Interviewer: What surface does this minibinder cover?

Designer: A largely helical, hydrophobic surface with charged edges and a C-terminal tail, on a Mutator family transposase from Rhizobium, possibly just one domain of it. All structures and binding outcomes here are computed predictions, not measurements.

Interviewer: The target sequence is: MILAPAAYGAGSPHRERSKMEELRSITISNERLDDCRDVVEPDLQDLIRTTIASGFSAEEVLIAISELVAEDFAAVVKTPCVH

The starting binder is: NEFGPFTKEEKAGVIETLIAISELLLEEAEEFGSEEVLKKVKENLKKGVRITIKYLSKALKKEPNEDMQNAFDTFKKLLKYMN

Structure prediction before any mutation:
Amino acid sequence: MILAPAAYGAGSPHRERSKMEELRSITISNERLDDCRDVVEPDLQDLIRTTIASGFSAEEVLIAISELVAEDFAAVVKTPCVH
Amino acid sequence: NEFGPFTKEEKAGVIETLIAISELLLEEAEEFGSEEVLKKVKENLKKGVRITIKYLSKALKKEPNEDMQNAFDTFKKLLKYMN
């Protein structure tokens, strides 16, 4: 059985002005992170599933992906920005 | 080396994606139910997060920036979540 679609516990946010909207540049926000999770989750689950089907254990897959994420964190913070 | 250079928006997007993947991996490892796997996943992710925090701390000392401060705070929260 696939994961039940989330009911989205934050389905009715209040319209109070948030400081995050004052920082419209490259601000990391909880709302953007939640949206990003929704986009990423099905692809990540497919990656895990297909890699297991290729013959790897779930343990191996989870550990390997965590290593790749850690490497990408380090790489992205060192990368200069274009103006 | 495969990374960038990025616009500010692209860098923020990559960082948000890596945070989302990290949270999803933690959920998958918790659901898997092996304490050893969860511990390994946390250790790997913490390595990347610590590097990111160190970089942001140095950058903030050189030039205080509200967007960068928000990113720093987000990564510190993520690090605490993994403990």

Does Leu18Ala in the binder raise binding?

Designer: No, it lowers predicted binding, so the start remains the parent, the best design so far. Leu18, in helix 1, lies against target Val69, Asp72 and Phe73, while alanine reaches only Phe73. The small side chain probably leaves this patch underfilled.

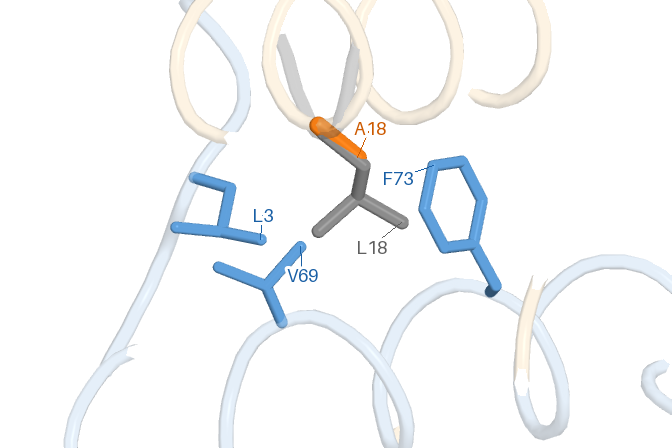
Leu18Ala near target Val69 and Phe73, with the old side chain gray, the new one orange and target residues blue. The close-ups each come from a single predicted structure, whose polar contacts are dashed; the text follows the consensus of the predictions, so the two can differ.

Interviewer: Would Phe6Met bind better or worse than the parent?

Designer: Better, by prediction, and it is carried forward. Both residues, in the binder's opening loop, touch target Val76 and Thr79 and form backbone hydrogen bonds with Pro80 and Val82. These matching contacts don't explain the gain.

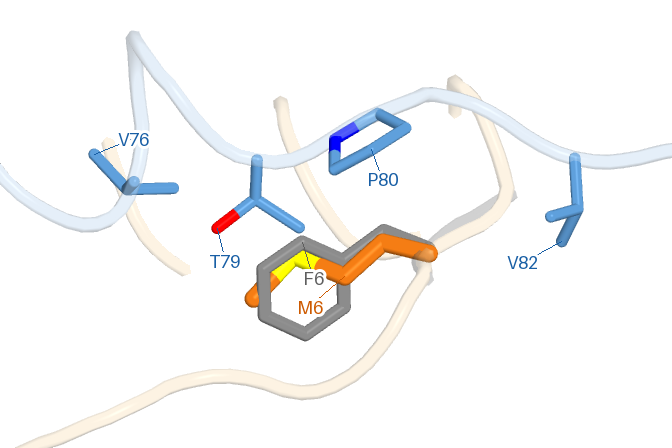
Phe6Met beside target Val76, Thr79, Pro80 and Val82.

Interviewer: Is complex formation favored or disfavored by Glu23Val/Phe32Leu?

Designer: Favored in the model, making this the parent. In helix 1, position 23 trades salt bridges with target Arg24 and Arg37 for contact with Leu23, Ile26 and Thr27, which plausibly suit a nonpolar side chain. Position 32 keeps target Ala58 but loses Leu62. Neither change can be credited alone.

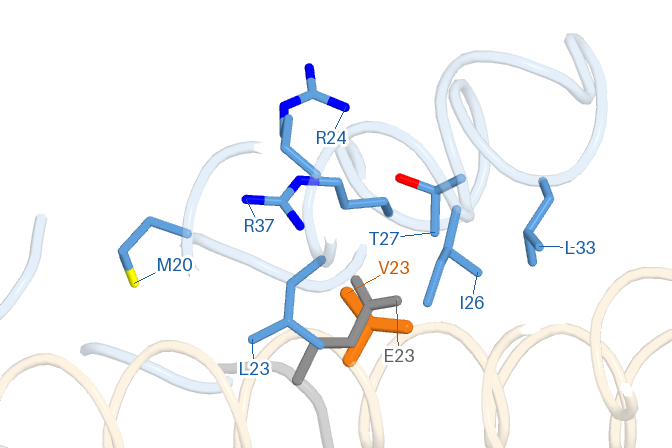
Glu23Val among target Leu23, Arg24, Ile26, Thr27 and Arg37.

Interviewer: Does Lys11Tyr/Leu18Val make it a weaker binder?

Designer: Yes, far weaker in prediction, so the parent stays. Lys11, in helix 1, hydrogen-bonds to the target backbone at Val76 and Thr79; tyrosine keeps only the Val76 bond. Valine at 18 retains target Phe73 but loses Asp72. Either loss could contribute.

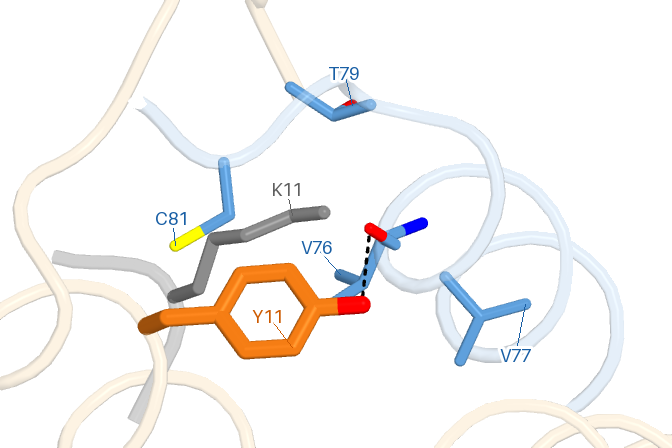
Lys11Tyr beside target Val76, Val77, Thr79 and Cys81.

Interviewer: Is Leu32Ile/Lys40Ile a better binder than the parent?

Designer: No, they're predicted to be on par, and a tie leaves the parent in place. Isoleucine at 32 adds target Leu62, while position 40, in helix 2, touches target Ile63 either way. The extra hydrophobicity brings no evident benefit.

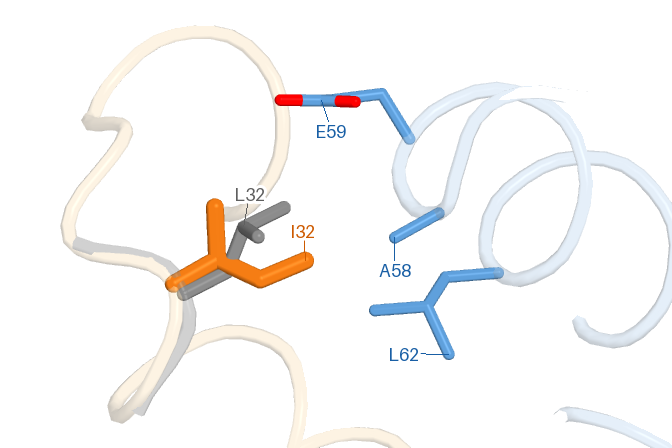
Leu32Ile near target Ala58, Glu59 and Leu62.

Interviewer: Will the target be bound less tightly after Glu16Phe/Thr52Leu?

Designer: No, about equally tightly, as modelled. Position 16, in helix 1, exchanges its salt bridge to target Arg32 for packing against Arg32 and Leu33. Leucine at 52, in helix 2, adds target Val76. Binder Asp67 now pairs with that arginine, perhaps compensating.

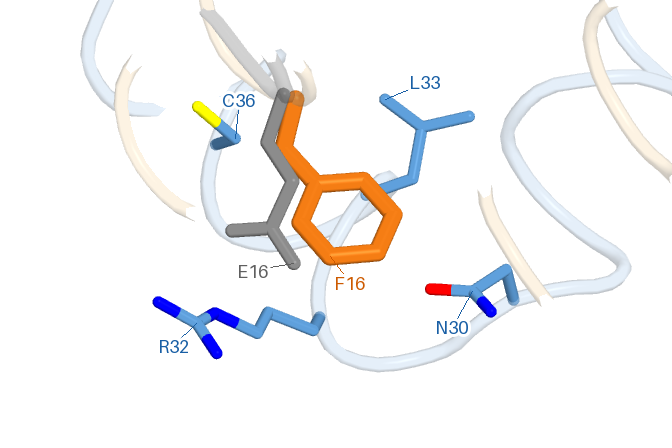
Glu16Phe beside target Arg32 and Leu33.

Interviewer: Does Glu28Met/Ile51Pro raise binding?

Designer: It doesn't; predicted binding is flat. Methionine, in helix 1, adds target Leu44 to Ile48 and Leu62. Proline, which tends to strain helices, gives up position 51's contacts with target Ala74 and Val77. A gain and a loss may cancel.

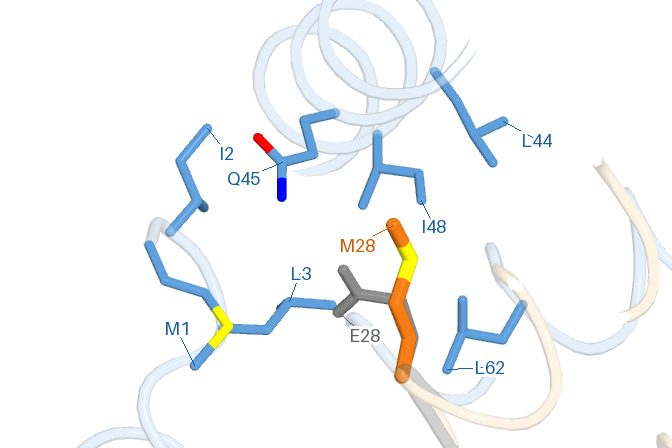
Glu28Met near target Leu44, Ile48 and Leu62.

Interviewer: Would Leu18Lys/Glu27Met bind better or worse?

Designer: Worse than the parent, by prediction, so both are dropped. Lysine gains a salt bridge with target Asp72 but puts a charge beside Phe73. Methionine, in helix 1, loses the bridge to target Arg37. Burying a charge or losing that pairing could be costly; this round doesn't separate them.

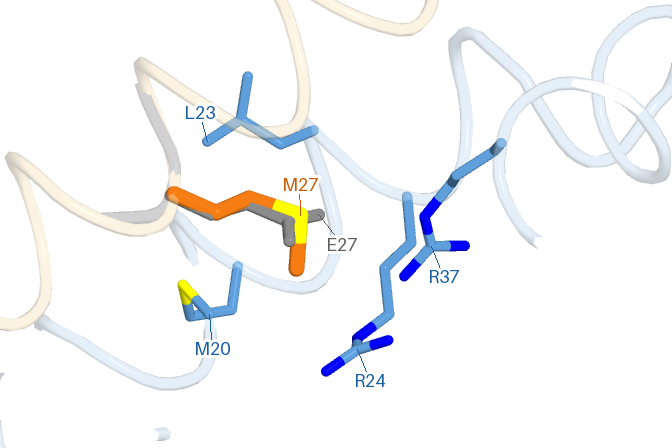
Glu27Met among target Met20, Leu23, Arg24 and Arg37.

Interviewer: Does Glu28Asp/Leu32Val favor or disfavor the complex?

Designer: Neither, in the model. The shorter aspartate loses target Ile48 but hydrogen-bonds to Gln45, and position 32 moves from target Ala58 to Glu59. This end of helix 1 seems adaptable.

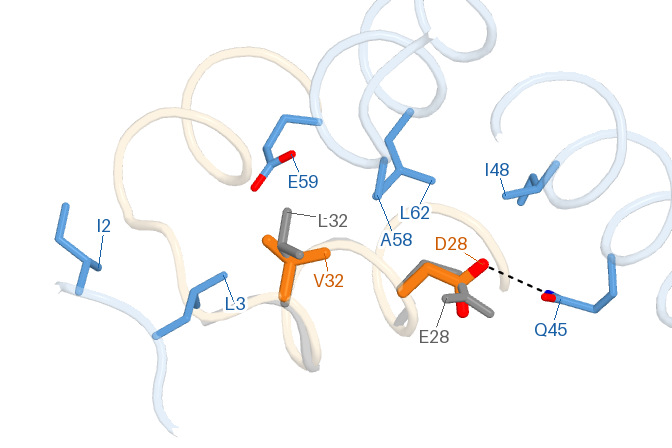
Glu28Asp/Leu32Val near target Gln45, Ile48, Ala58 and Glu59.

Interviewer: Does Ala20Val/Phe75Leu weaken the binder?

Designer: No, it is predicted to bind more strongly and becomes the parent. Ala20, in helix 1, touches target Cys36 and Arg37; valine also reaches Leu33 and Val40, plausibly filling a hydrophobic hollow. Position 75, in helix 3, keeps target Phe73, and binder Glu27 gains a salt bridge to target Arg24. The credit belongs to the pair.

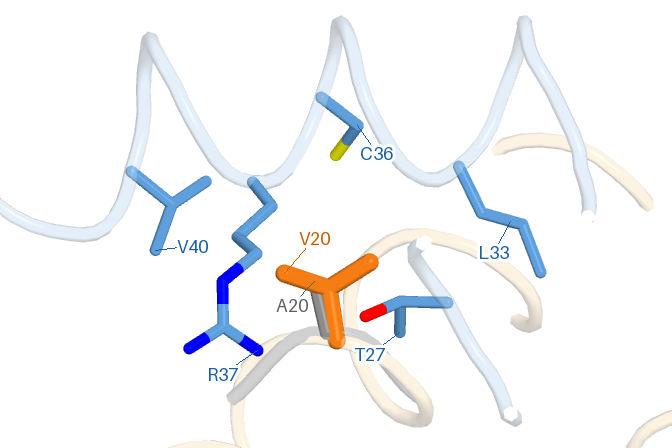
Ala20Val among target Leu33, Cys36, Arg37 and Val40.

Interviewer: Is Ile51Val/Leu78Met better than this parent?

Designer: No, computed binding is comparable. Position 51, in helix 2, still meets target Val77, and position 78, in helix 3, still meets target Ile26. Both changes preserve nonpolar chemistry against nonpolar partners.

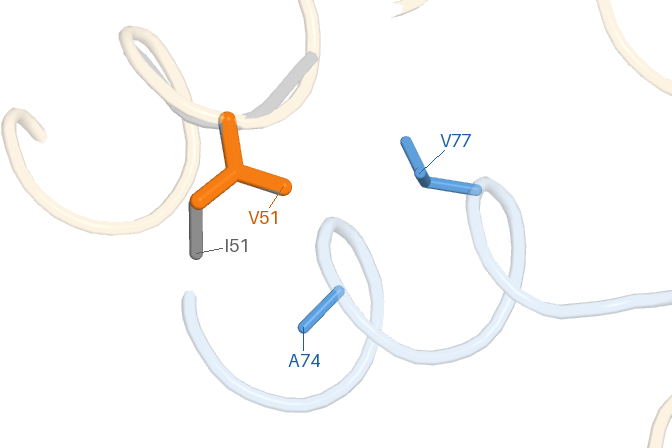
Ile51Val beside target Ala74 and Val77.

Interviewer: Will Ala29Leu/Val37Leu loosen the hold on the target?

Designer: No, the expected hold is about the same. Position 29 goes from grazing target Leu62 to resting against it, while position 37, in helix 2, leaves Leu62 for target Ile63. The larger side chains appear mainly to redistribute packing.

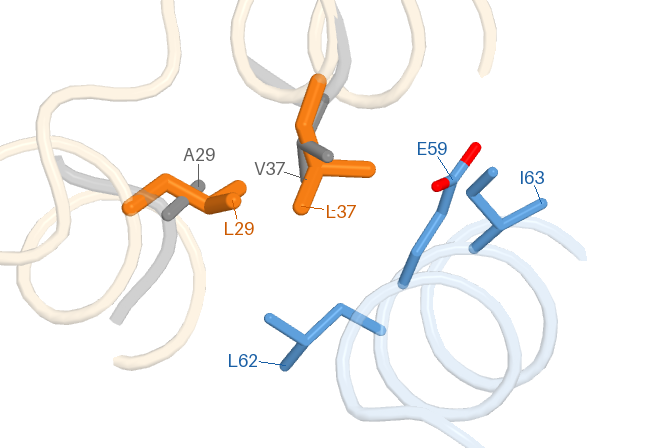
Ala29Leu/Val37Leu near target Glu59, Leu62 and Ile63.

Interviewer: Does Lys11His/Leu26Trp raise binding?

Designer: No, predicted binding falls, and the parent stays. Histidine keeps hydrogen bonds to the target backbone at Val76 and Thr79 but loses the one at Val77. Tryptophan, in helix 1, touches target Leu23 as leucine does. Lysine's flexible, charged tip may suit those backbone oxygens better than a ring, though neither of its replacements appears alone.

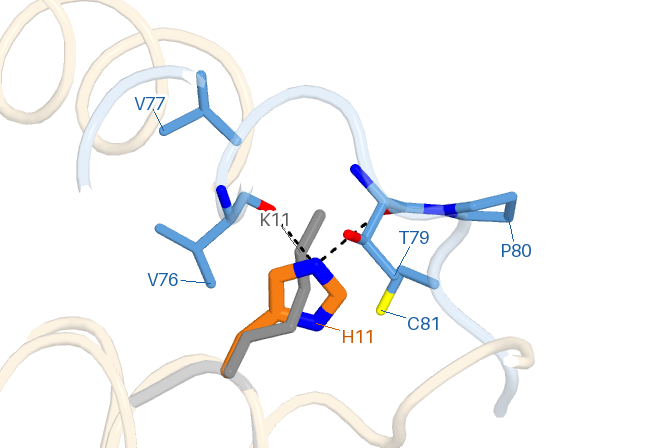
Lys11His beside target Val76, Val77 and Thr79.

Interviewer: Would Leu24Tyr bind better or worse?

Designer: About the same, the model suggests. This helix 1 position keeps target Glu41 and Leu44, swapping Arg37 and Val40 for Gln45 and Ile48. The ring apparently finds equivalent packing nearby.

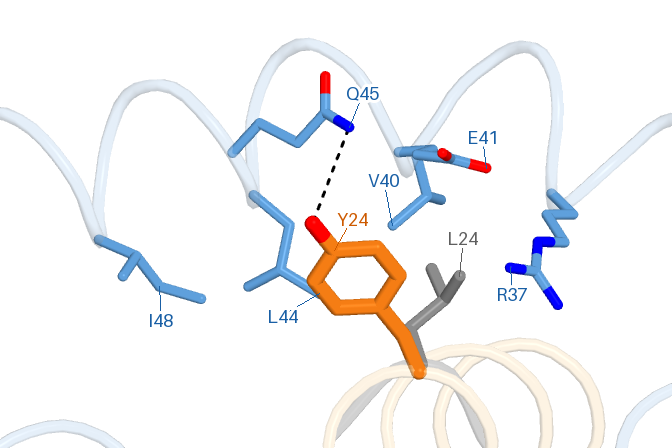
Leu24Tyr among target Val40, Glu41, Leu44 and Ile48.

Interviewer: Is complex formation favored by Tyr81Gln?

Designer: It is predicted to be unaffected. Tyrosine, in helix 3, leans on target Leu23, whereas glutamine meets Glu22 and Ile26. An aromatic ring seems unnecessary here.

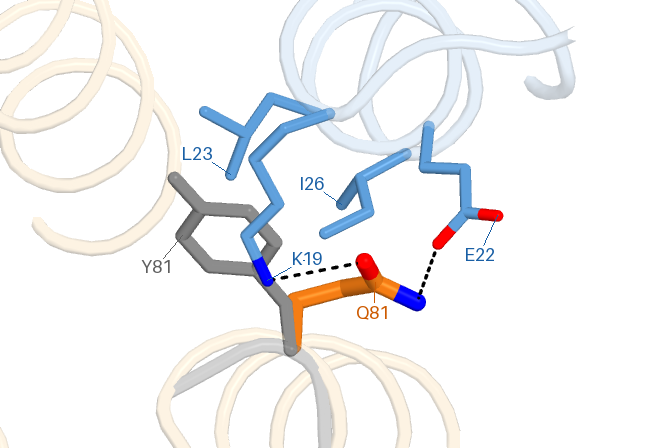
Tyr81Gln near target Glu22, Leu23 and Ile26.

Interviewer: Does Phe3Val make it a weaker binder?

Designer: No, computed binding is essentially unchanged. Phe3, in the opening loop, covers target Ala75, Val76 and Thr79, while valine finds no lasting partner. Those contacts may be dispensable, or offset by binder Pro5 now touching target Val82.

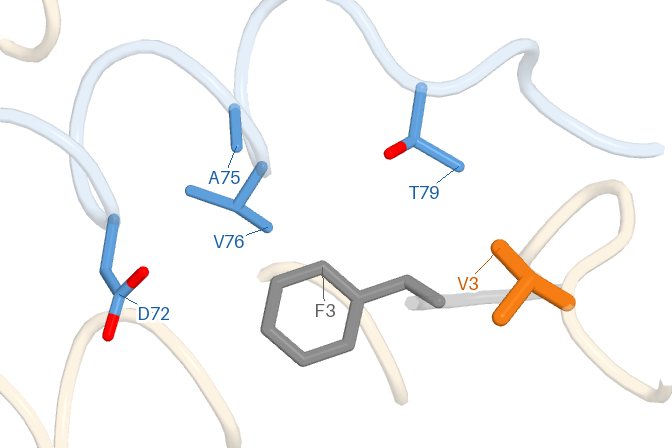
Phe3Val near target Ala75, Val76 and Thr79.

Interviewer: Is Ile19Ala/Thr52Met better than the parent?

Designer: No, the predictions put them level. Ile19, in helix 1, only brushes target Ile26 and Phe73, so alanine probably sacrifices little. Methionine at 52 adds target Val76 to Phe73 and Val77, as leucine does, again without a net gain.

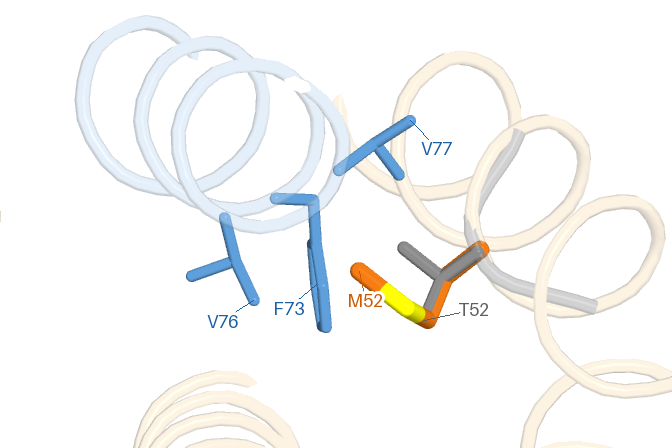
Thr52Met beside target Phe73, Val76 and Val77.

Interviewer: Which design is best overall?

Designer: The one carrying Phe6Met/Ala20Val/Glu23Val/Phe32Leu/Phe75Leu. It is predicted to bind far better than the start, with a confidently modelled interface. Its sequence is: NEFGPMTKEEKAGVIETLIVISVLLLEEAEELGSEEVLKKVKENLKKGVRITIKYLSKALKKEPNEDMQNAFDTLKKLLKYMN

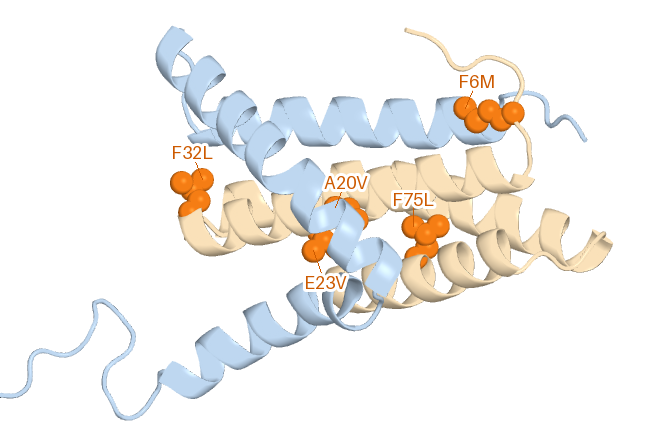
The whole final complex, with the target pale blue, the binder pale orange and side chains that differ from the start as orange spheres.

Interviewer: What does this target want from a binder?

Designer: The predictions favor a well-fitted hydrophobic face on helix 1: leucine at 18 against target Val69 and Phe73, valine at 20 against target Leu33 and Val40, and valine at 23 against target Leu23 and Ile26. The valines are supported only alongside leucines at 75 and 32, respectively. At the target's tail, they favor methionine at 6 and probably lysine at 11, bonding to the backbone. Glutamate at 27 may help by pairing with target Arg24 and Arg37.

They argue against shrinking binder Leu18 and, less certainly, against charging it, putting a ring at 11 or removing the charge at 27. Binder positions 3, 24 and 81 tolerate the substitutions seen, and added hydrophobic contact at 28, 32 or 52 brings no evident gain in the combinations tried.